# Fitting an antibody to the helix and loop of a DUF2922 protein

The chemical problem at this site was to cover greasy side chains without stranding the polar groups beside them. The target, a DUF2922 domain-containing protein from a Clostridiales bacterium, presented a helix, neighbouring strands and a loop, with leucines and phenylalanines lying among carboxylates and amides.

Target sequence: MSDITERLAMVFNTNEGKTFTFNLEVPKPDLTTKEVEDNMNAFIDLNLGNKFSLSGIKSANVIVTTKKKLI

Starting antibody Fv: VH: EVQLQQSGPELVKPGASVKVSCKASGYDFTGSALYWVKQNHGESLEWIAYILPFGGLTFYNQKFQGKATVTLDKSSSTAFMHLNSLTSEDSAVYYCARSQNYSVFWGQGTLVTVSA VL: QAVVTQESALTTSPGETVTLTCRSSTGVVITENTVNWVQEKPDHLFSGLIGVRGIRNPGVPARFSGSLTGDKAVLTITGAQTEDEAIYFCALHYDGQQVFGGGTKLTVL

Structure prediction before any mutation:
């Protein structure tokens, strides 16, 4: 039996020339690109980068991990 | 047009609780951030909390930890702020505000008066 | 915690250009994404002026603009009008927190 886990990884650029990643439990099954972009822009506007200044969207991915137990 | 409609004024006794509502109208409540602000007697503004529908995240000003609780009912597009254990220092006008499409919109304010 | 500083009061005349400033005591980098401006008129009527990213709220006259100069956020009113007499607050956003300045009372005589 396989275990499946999912997370939403939202990656931002910062004004300091670095990236900042926010990991969330996937909030709903049928996320659209627009929903993700709209909410990533809200994170930027609130500057949720832990003292780094978020400057833009870099990427967003749903990361799916499947574990197949052999023993 | 974005409009935020807050509940009416409250007159309450010390030690009681109050729940202020903030209903969004005009468009989808999701994909934005909503926050609450206290206007003090000297007309200074203090931020109380954010609530982000995406991920269900809340952020509080330390001063209001334990005093305020913010929640969101997405189905009615209504945010709530609950203030507990009221004292005269909690008497103020409380505003909700919403960021949407890079703009910020303010509710009309709710007067809370705590009086014996 | 950060302190956000604004001029307490400014006086201008109709038709003049006036600038209001907003700065943080912590040295946190101010960007257009992290600053917004709010107008308060009597009686406690709050209206957003310049949202994040320097974008004017719908219906806000073009004479209002937001910018950054060095370590400060600046609200500029180009050609002030008598109805611009109000209190102007800036707000800075960082790490899930928001801090308001003390407000600038603008008088237009």
């Amino acid at each position: 039996m396989s275990d499946i886990t999912e997370r939403l990884a939202m990656v931002f650029n910062t004004n300091e020339g670095k990236t900042f990643t926010f990991n969330l439990e996937v909030p709903k099954p049928d996320l659209t690109t627009k929903e993700v972009e709209d909410n990533m822009n809200a994170f930027i506007d609130l500057n949720l980068g832990n003292k780094f200044s978020l400057s833009g969207i870099k990427s967003a991915n749903v990361i799916v991990t499947t574990k197949k137990k052999l023993i | 047009e974005v409009q935020l409609q807050q509940s009416g004024p409250e007159l309450v006794k010390p030690g009681a609780s109050v729940k202020v509502s903030c209903k969004a109208s005009g468009y989808d409540f999701t994909g934005s951030a909503l926050y609450w602000v206290k206007q003090n007697h000297g007309e200074s503004l203090e931020w109380i909390a954010y609530i982000l529908p995406f991920g269900g995240l809340t952020f509080y000003n330390q001063k209001f930890q334990g005093k305020a609780t913010v929640t969101l009912d997405k189905s009615s597009s209504t945010a709530f702020m609950h203030l507990n254990s009221l004292t005269s220092e909690d008497s103020a006008v409380y505003y909700c505000a919403r960021s949407q499409n890079y703009s910020v919109f303010w509710g009309q304010g709710t007067l809370v008066t705590v009086s014996a | 915690q950060a302190v956000v500083t604004q001029e307490s009061a400014l006086t201008t005349s109709p038709g003049e250009t006036v600038t209001l400033t907003c700065r943080s005591s912590t040295g946190v980098v101010i960007t257009e994404n992290t600053v917004n401006w709010v107008q308060e008129k009597p009686d406690h009527l709050f209206s957003g002026l310049i949202g994040v990213r320097g974008i004017r709220n719908p219906g806000v006259p073009a004479r209002f603009s937001g910018s950054l100069t060095g370590d400060k956020a600046v609200l500029t009113i180009t050609g002030a009008q008598t109805e611009d007499e109000a209190i102007y607050f800036c707000a800075l956003h960082y790490d899930g927190q928001q801090v308001f300045g003390g407000g600038t009372k603008l008088t237009v005589l």

The structures and effects on binding described here were all computed predictions, and none was measured. H: and L: mark the antibody's heavy and light chains, unprefixed residues belong to the target, and numbering is sequential along each chain. Each step was made on the best design so far, the reference, and its substitutions were kept only if they improved on it.

## CDR-H2 against the helix

The first step combined H:L52P and H:G55Y. The leucine had rested on F43 and L46, while the glycine grazed P27. With these substitutions introduced, binding was predicted to weaken, and the starting design remained the reference. No reliable pose emerged, so I could only suspect that adding a proline and removing a glycine strained the loop.

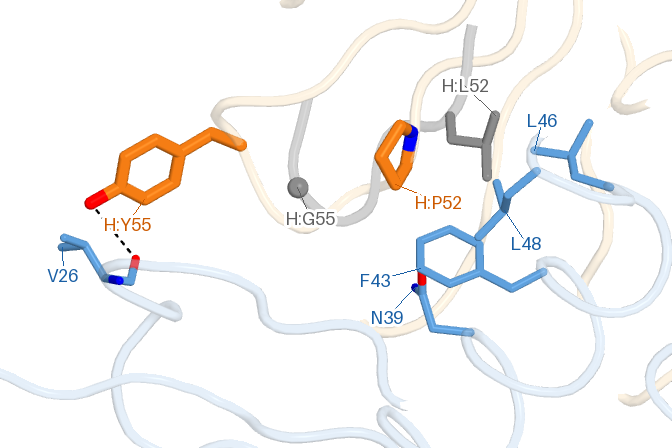
H:G55Y and H:L52P near V26, F43 and L46, with old side chains gray, new ones orange and target residues blue. In every panel, a dashed line is a polar contact in that particular model; the description keeps to bonds found in a majority of the models.

Next came H:L52F with L:H93N, replacing the same leucine and a histidine that lay against L46. The model suggested higher affinity, and this became the reference. H:F52 reached A42 and L48 as well as F43 and L46, while L:N93 kept the L46 contact and made backbone hydrogen bonds with D45 and N47. Broader nonpolar cover and better polar pairing could both have contributed.

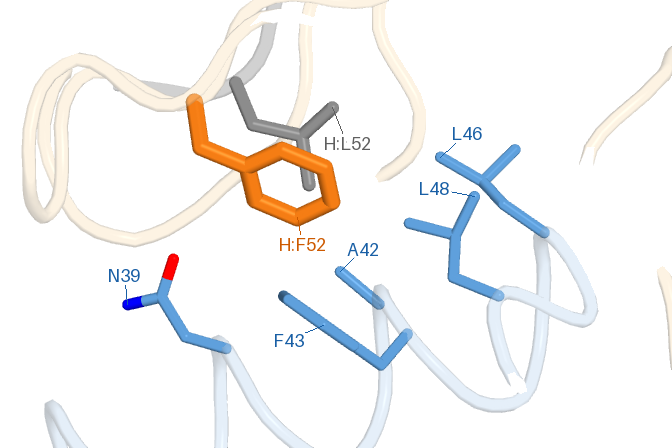
H:L52F among A42, F43, L46 and L48.

H:G31N and H:L57A changed a glycine at the edge of D38 and N39 and a leucine touching F22, L24 and F43. I read the prediction as a loss for binding. H:N31 hydrogen-bonded to E35 and N39, but H:A57 reached only F22, and H:F52 shifted from A42 and L46 toward M10 and F22. The new bonds apparently did not repay the disturbed packing.

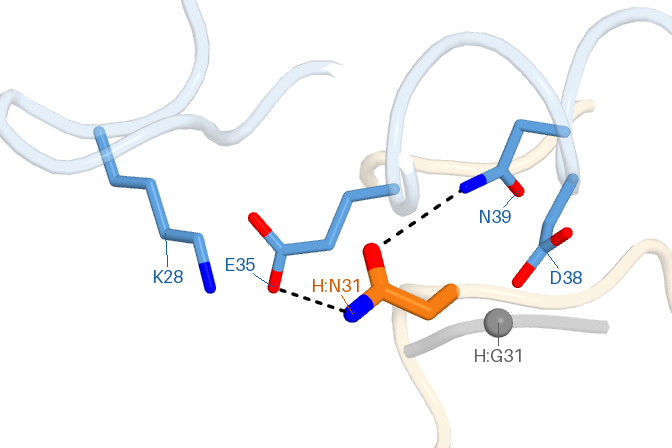
H:G31N beside E35, D38 and N39.

## The CDR3 loops and the rim

H:S99L and L:D95I replaced a serine that skimmed D45 and an aspartate loosely facing N47, N50 and K51. Following these substitutions, the modelled complex was far more stable, and both were carried forward. H:L99 settled on A42 and L46, and L:I95 lay along the target loop from N50 to S53. Two underused polar groups had given way to packing side chains, which probably explained the gain, though their shares could not be separated.

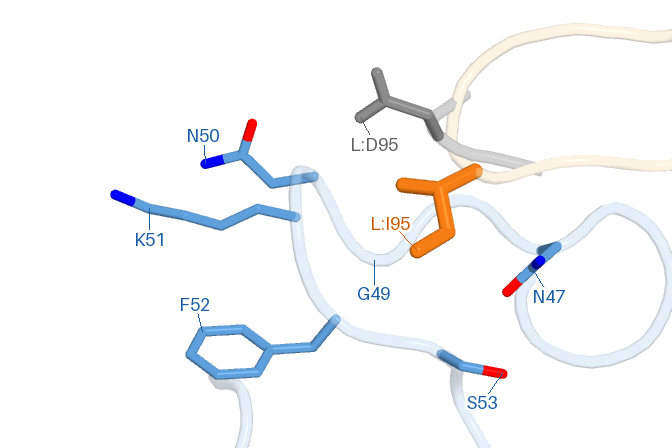
L:D95I along target residues N50, K51, F52 and S53.

H:T30Y and H:L57D altered a threonine just reaching E35 and the leucine on F22, L24 and F43. With this pair in place, binding was expected to stay about the same, so the reference stood. H:Y30 met K28 and made a backbone hydrogen bond with N39, while H:D57 retained only F22, and H:D28 came near the like-charged E35. Gains and costs may have cancelled.

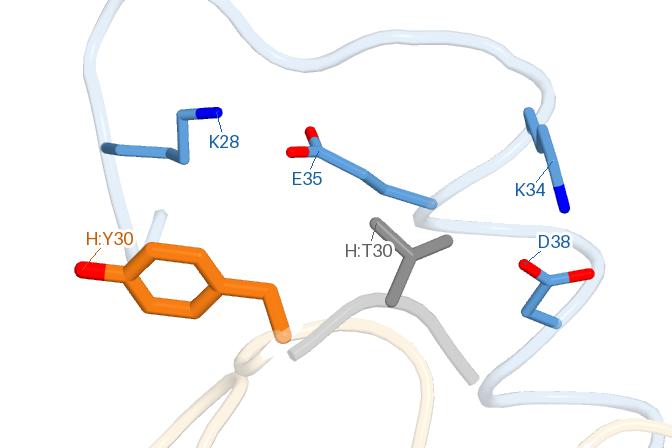
H:T30Y near K28, K34 and E35.

H:Y50W and L:I95L exchanged the tyrosine over L46 and L48 and the isoleucine along N50 to S53. The model put affinity far lower than before. H:W50 held only L46, L:L95 held only K51, and both H:F52 and H:L99 left A42. The chemistry had changed little, so shape was the likelier difficulty.

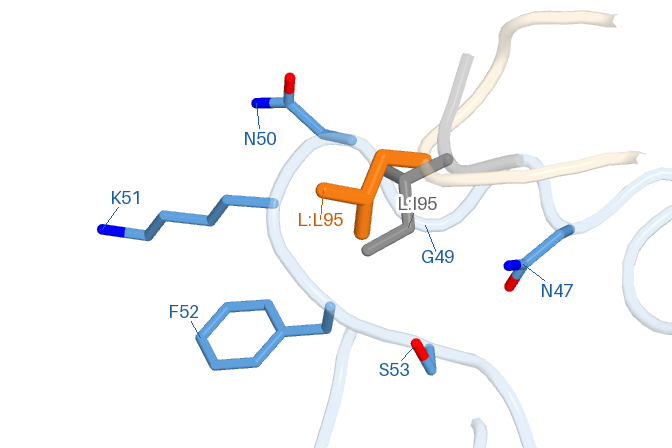
L:I95L beside the target loop from N50 to S53.

## The aromatic side chains of CDR-H2

H:F52Y added a hydroxyl to the ring on A42, F43, L46 and L48, while L:T34S trimmed a threonine touching N47. As I saw it, this was a predicted loss for binding. H:Y52 bonded to the N39 backbone and kept F43 but gave up the other nonpolar partners, and L:S34 only brushed D45. Satisfying the hydroxyl may have drawn the ring out of its seat.

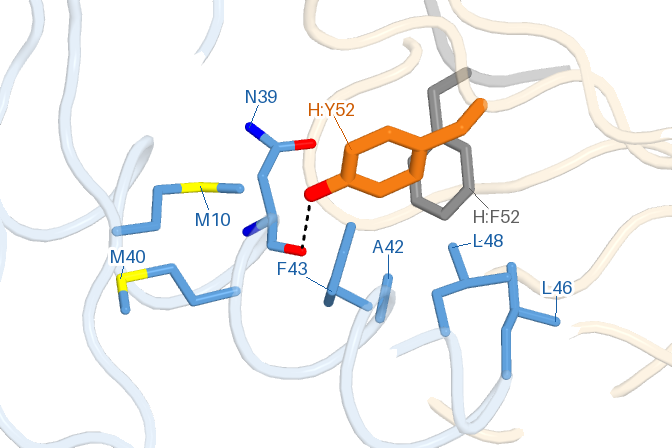
H:F52Y among N39, A42, F43 and L46.

H:G31A and H:F54H changed the glycine near D38 and N39 and a phenylalanine nested among L8, L24, P27, L31, V36 and N39. Afterward, the computed complex was far less stable. There was no dependable pose to inspect, but a polar imidazole would plausibly suit that largely greasy pocket poorly.

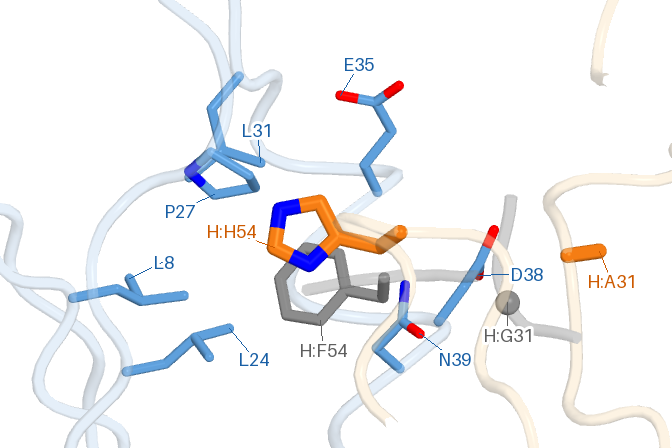
H:F54H and H:G31A near L8, L24, P27, D38 and N39.

H:F52L restored the original leucine in place of the ring spanning A42, F43, L46 and L48, and H:F59D replaced another ring on F22, F43 and L48. With both introduced, predicted binding weakened sharply. H:L52 touched only F43, and H:D59 found no lasting partner. Much of the cover over the hydrophobic patch seemed to have gone.

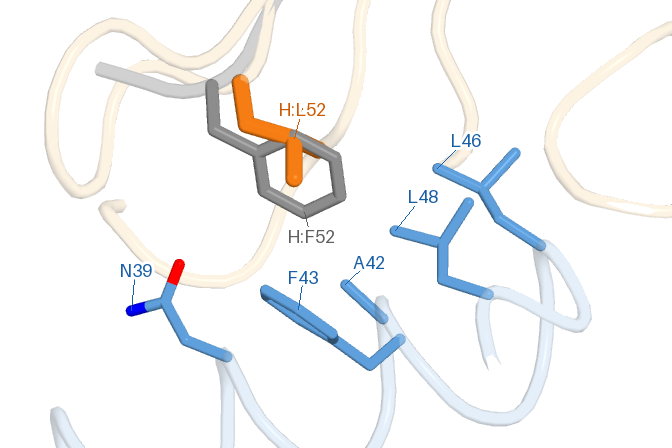
H:F52L facing A42, F43, L46 and L48.

H:F52M swapped that same helix-facing ring for a flexible chain, and L:N33E changed an asparagine lightly touching I44 and D45. The model indicated much lower affinity and could not place the antibody with confidence. Lost aromatic packing and repulsion from D45 were both reasonable guesses.

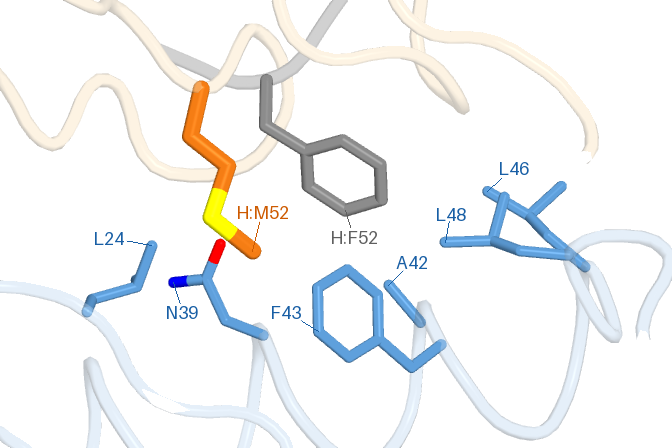
H:F52M near A42, F43, L46 and L48.

H:F54Y and L:N93D altered the ring in the L8 and L24 pocket and the amide bonded at D45 and N47. To my eye, the prediction was a heavy loss for binding. No trustworthy pose resulted. The hydroxyl may have crowded the pocket, and an aspartate side chain could not be expected to donate a hydrogen bond to the D45 backbone.

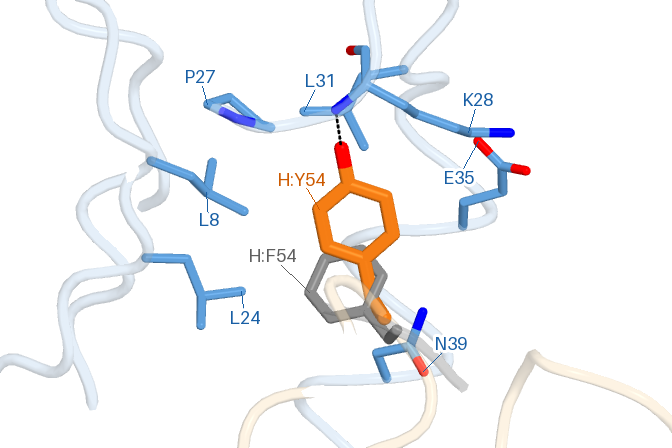
H:F54Y among L8, L24, P27 and L31.

## Where the helix meets the loop

H:Y50L and L:I95E replaced the tyrosine on L46 and L48 and the isoleucine along N50 to S53. Following this step, the modelled complex was much less stable. H:L50 kept both leucine contacts, but L:E95 merely skirted N47 and N50, and H:F59 lost F43. The glutamate formed no salt bridge with K51, so it probably surrendered packing for little return.

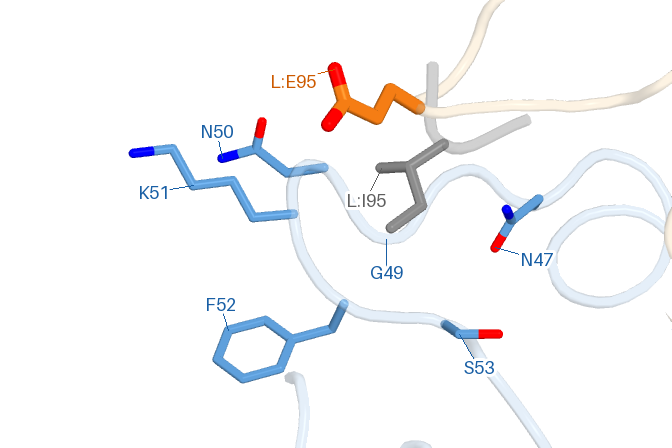
L:I95E beside N47, N50 and K51.

H:F54L came with L:R53T, removing the pocket ring and an arginine that hydrogen-bonded to N41 and formed a salt bridge with D45. With these changes, binding was predicted to weaken greatly. The pose was too uncertain to read, although leucine would fill less space and threonine could not replace the charge pair.

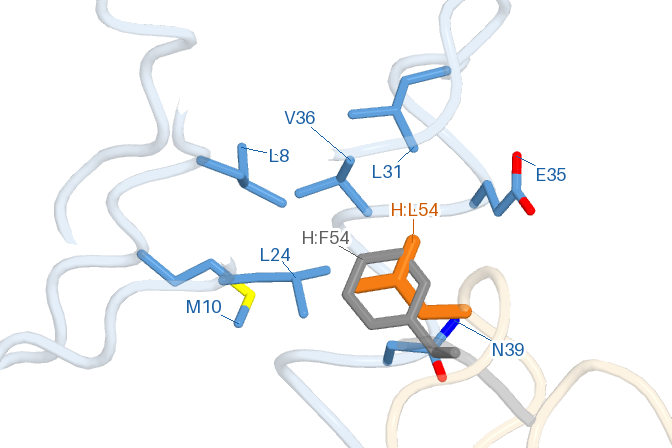
H:F54L near L8, L24, L31 and V36.

## The pocket and the flank of the helix

H:F54G and H:Y102S stripped away the pocket side chain and shortened a tyrosine that grazed N41 and D45. The model left affinity far below that of the reference. H:G54 made no persistent contact, H:S102 scarcely reached D45, and the hydrogen bonds from L:R53 to N41 and L:N93 to D45 disappeared. Emptying the pocket may have loosened the wider interface.

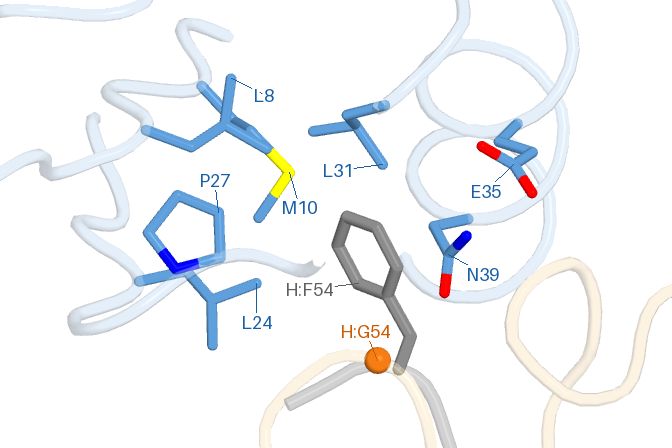
H:F54G among L8, L24, P27 and L31.

H:S32K and H:Y102F changed two peripheral residues, the serine just touching N39 and the tyrosine near N41 and D45. I took the computed result as a large loss for binding. Both replacements remained peripheral, and L:N93 lost its bond to the D45 backbone. The contacts did not explain so large an effect.

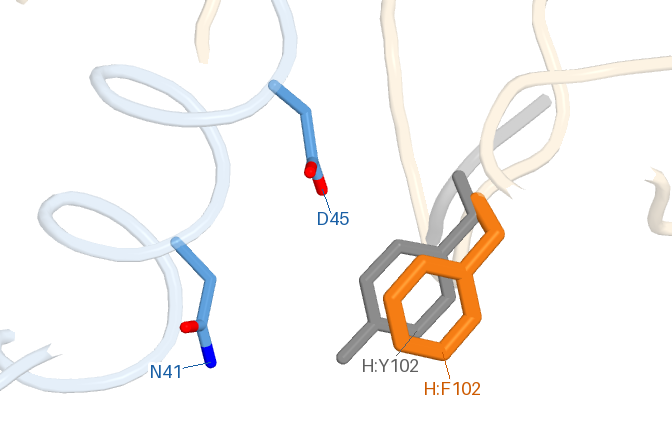
H:Y102F beside N41 and D45.

H:G31A returned with H:F54N, again replacing the glycine by D38 and N39 and the pocket phenylalanine. After these substitutions, the predicted complex was far less stable. With no convincing pose, I could only infer that a small amide was a poor match for the pocket's nonpolar walls.

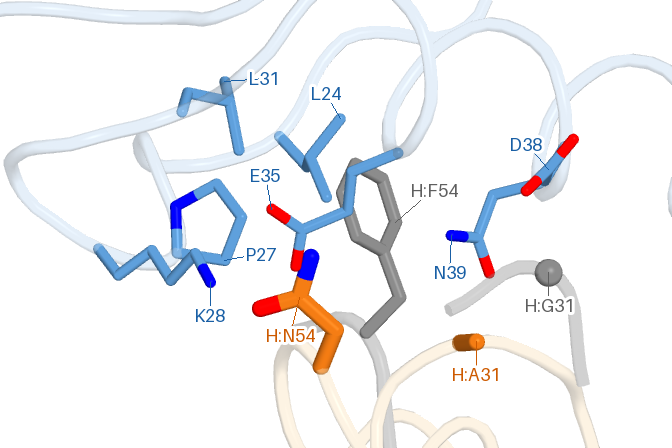
H:F54N and H:G31A, laid onto the earlier design's pose, near L24, P27, L31 and N39.

## Around target L48

H:G31K and H:Y50F put a lysine at the glycine near D38 and N39 and took the hydroxyl off the ring on L46 and L48. With both present, binding was expected to weaken severely. H:K31 only brushed K34 and D38, and H:F50 kept its partners, while H:L99 lost A42 and L:R53 its packing against D45. The lysine may have sat awkwardly near K34, but the contacts gave no clear cause.

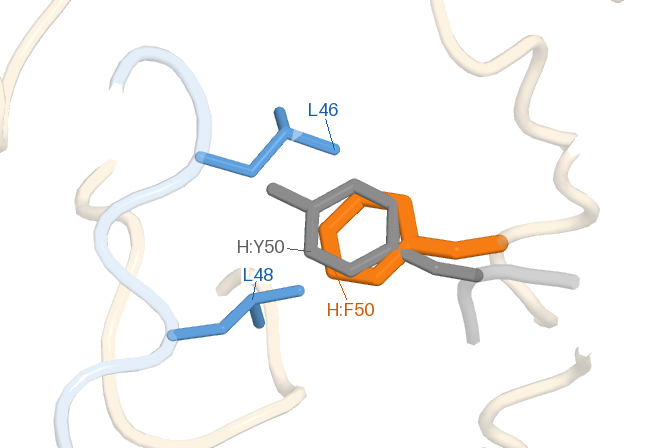
H:Y50F against L46 and L48.

H:L57D and L:G96R replaced the leucine on F22, L24 and F43 and a glycine whose backbone hydrogen-bonded to that of N47. The model suggested higher affinity, and the pair entered the reference. L:R96 preserved that bond, added hydrogen bonds to the L48 and G49 backbone, and lay against L48. H:D57 kept only F22, and L:I95 let go of N50 and K51. Since H:L57D had brought no gain alongside H:T30Y, the arginine was the likelier contributor, though it was never tested alone.

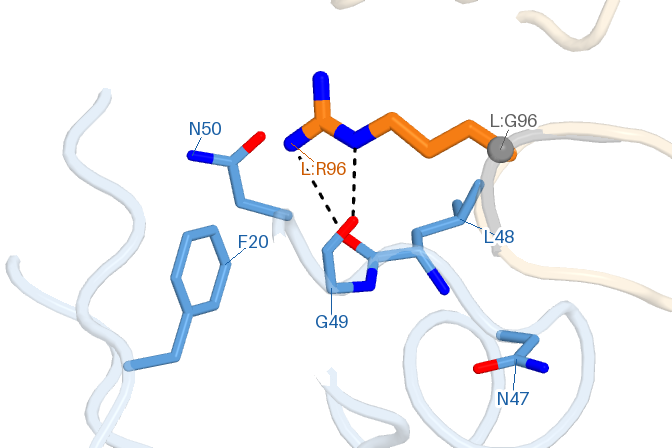
L:G96R beside N47, L48 and G49.

## The assembled interface

That design was the best overall, with predicted binding far better than at the start. It carried H:L52F, H:L57D, H:S99L, L:H93N, L:D95I and L:G96R.

Final design: VH: EVQLQQSGPELVKPGASVKVSCKASGYDFTGSALYWVKQNHGESLEWIAYIFPFGGDTFYNQKFQGKATVTLDKSSSTAFMHLNSLTSEDSAVYYCARLQNYSVFWGQGTLVTVSA VL: QAVVTQESALTTSPGETVTLTCRSSTGVVITENTVNWVQEKPDHLFSGLIGVRGIRNPGVPARFSGSLTGDKAVLTITGAQTEDEAIYFCALNYIRQQVFGGGTKLTVL

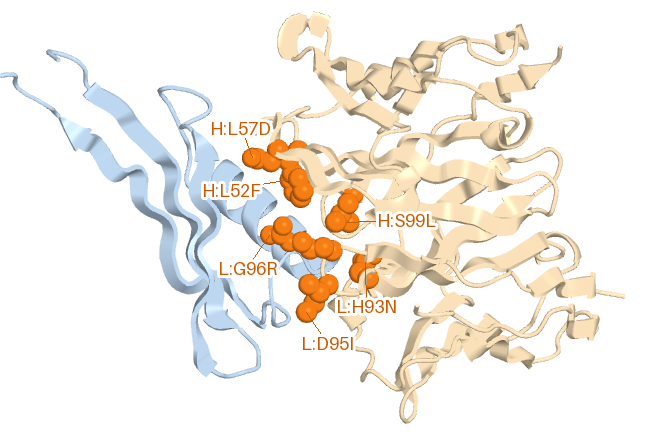
The whole final complex, with the target pale blue, the binder pale orange and side chains that differ from the start as orange spheres.

The predictions favored a hydrophobic centre built from the heavy chain: H:F52 and H:L99 over A42 and L46, H:Y50 on L46 and L48, H:F59 on F22, F43 and L48, and H:F54 in the pocket by L8 and L24. H:57 was more forgiving and accepted aspartate. From the light chain, they favored L:R53 paired with D45, hydrogen-bond donors at L:93 and L:96 facing the target backbone, and isoleucine at L:95 against the target's F52 and S53.

They disfavored every variant that replaced H:F54, H:F52 or H:Y50, even conservatively, along with those that introduced carboxylates at H:59, L:33, L:93 or L:95, or larger side chains at H:31 or H:32. Because substitutions always came in pairs, these preferences remained inferences, firmest where several different replacements pointed the same way.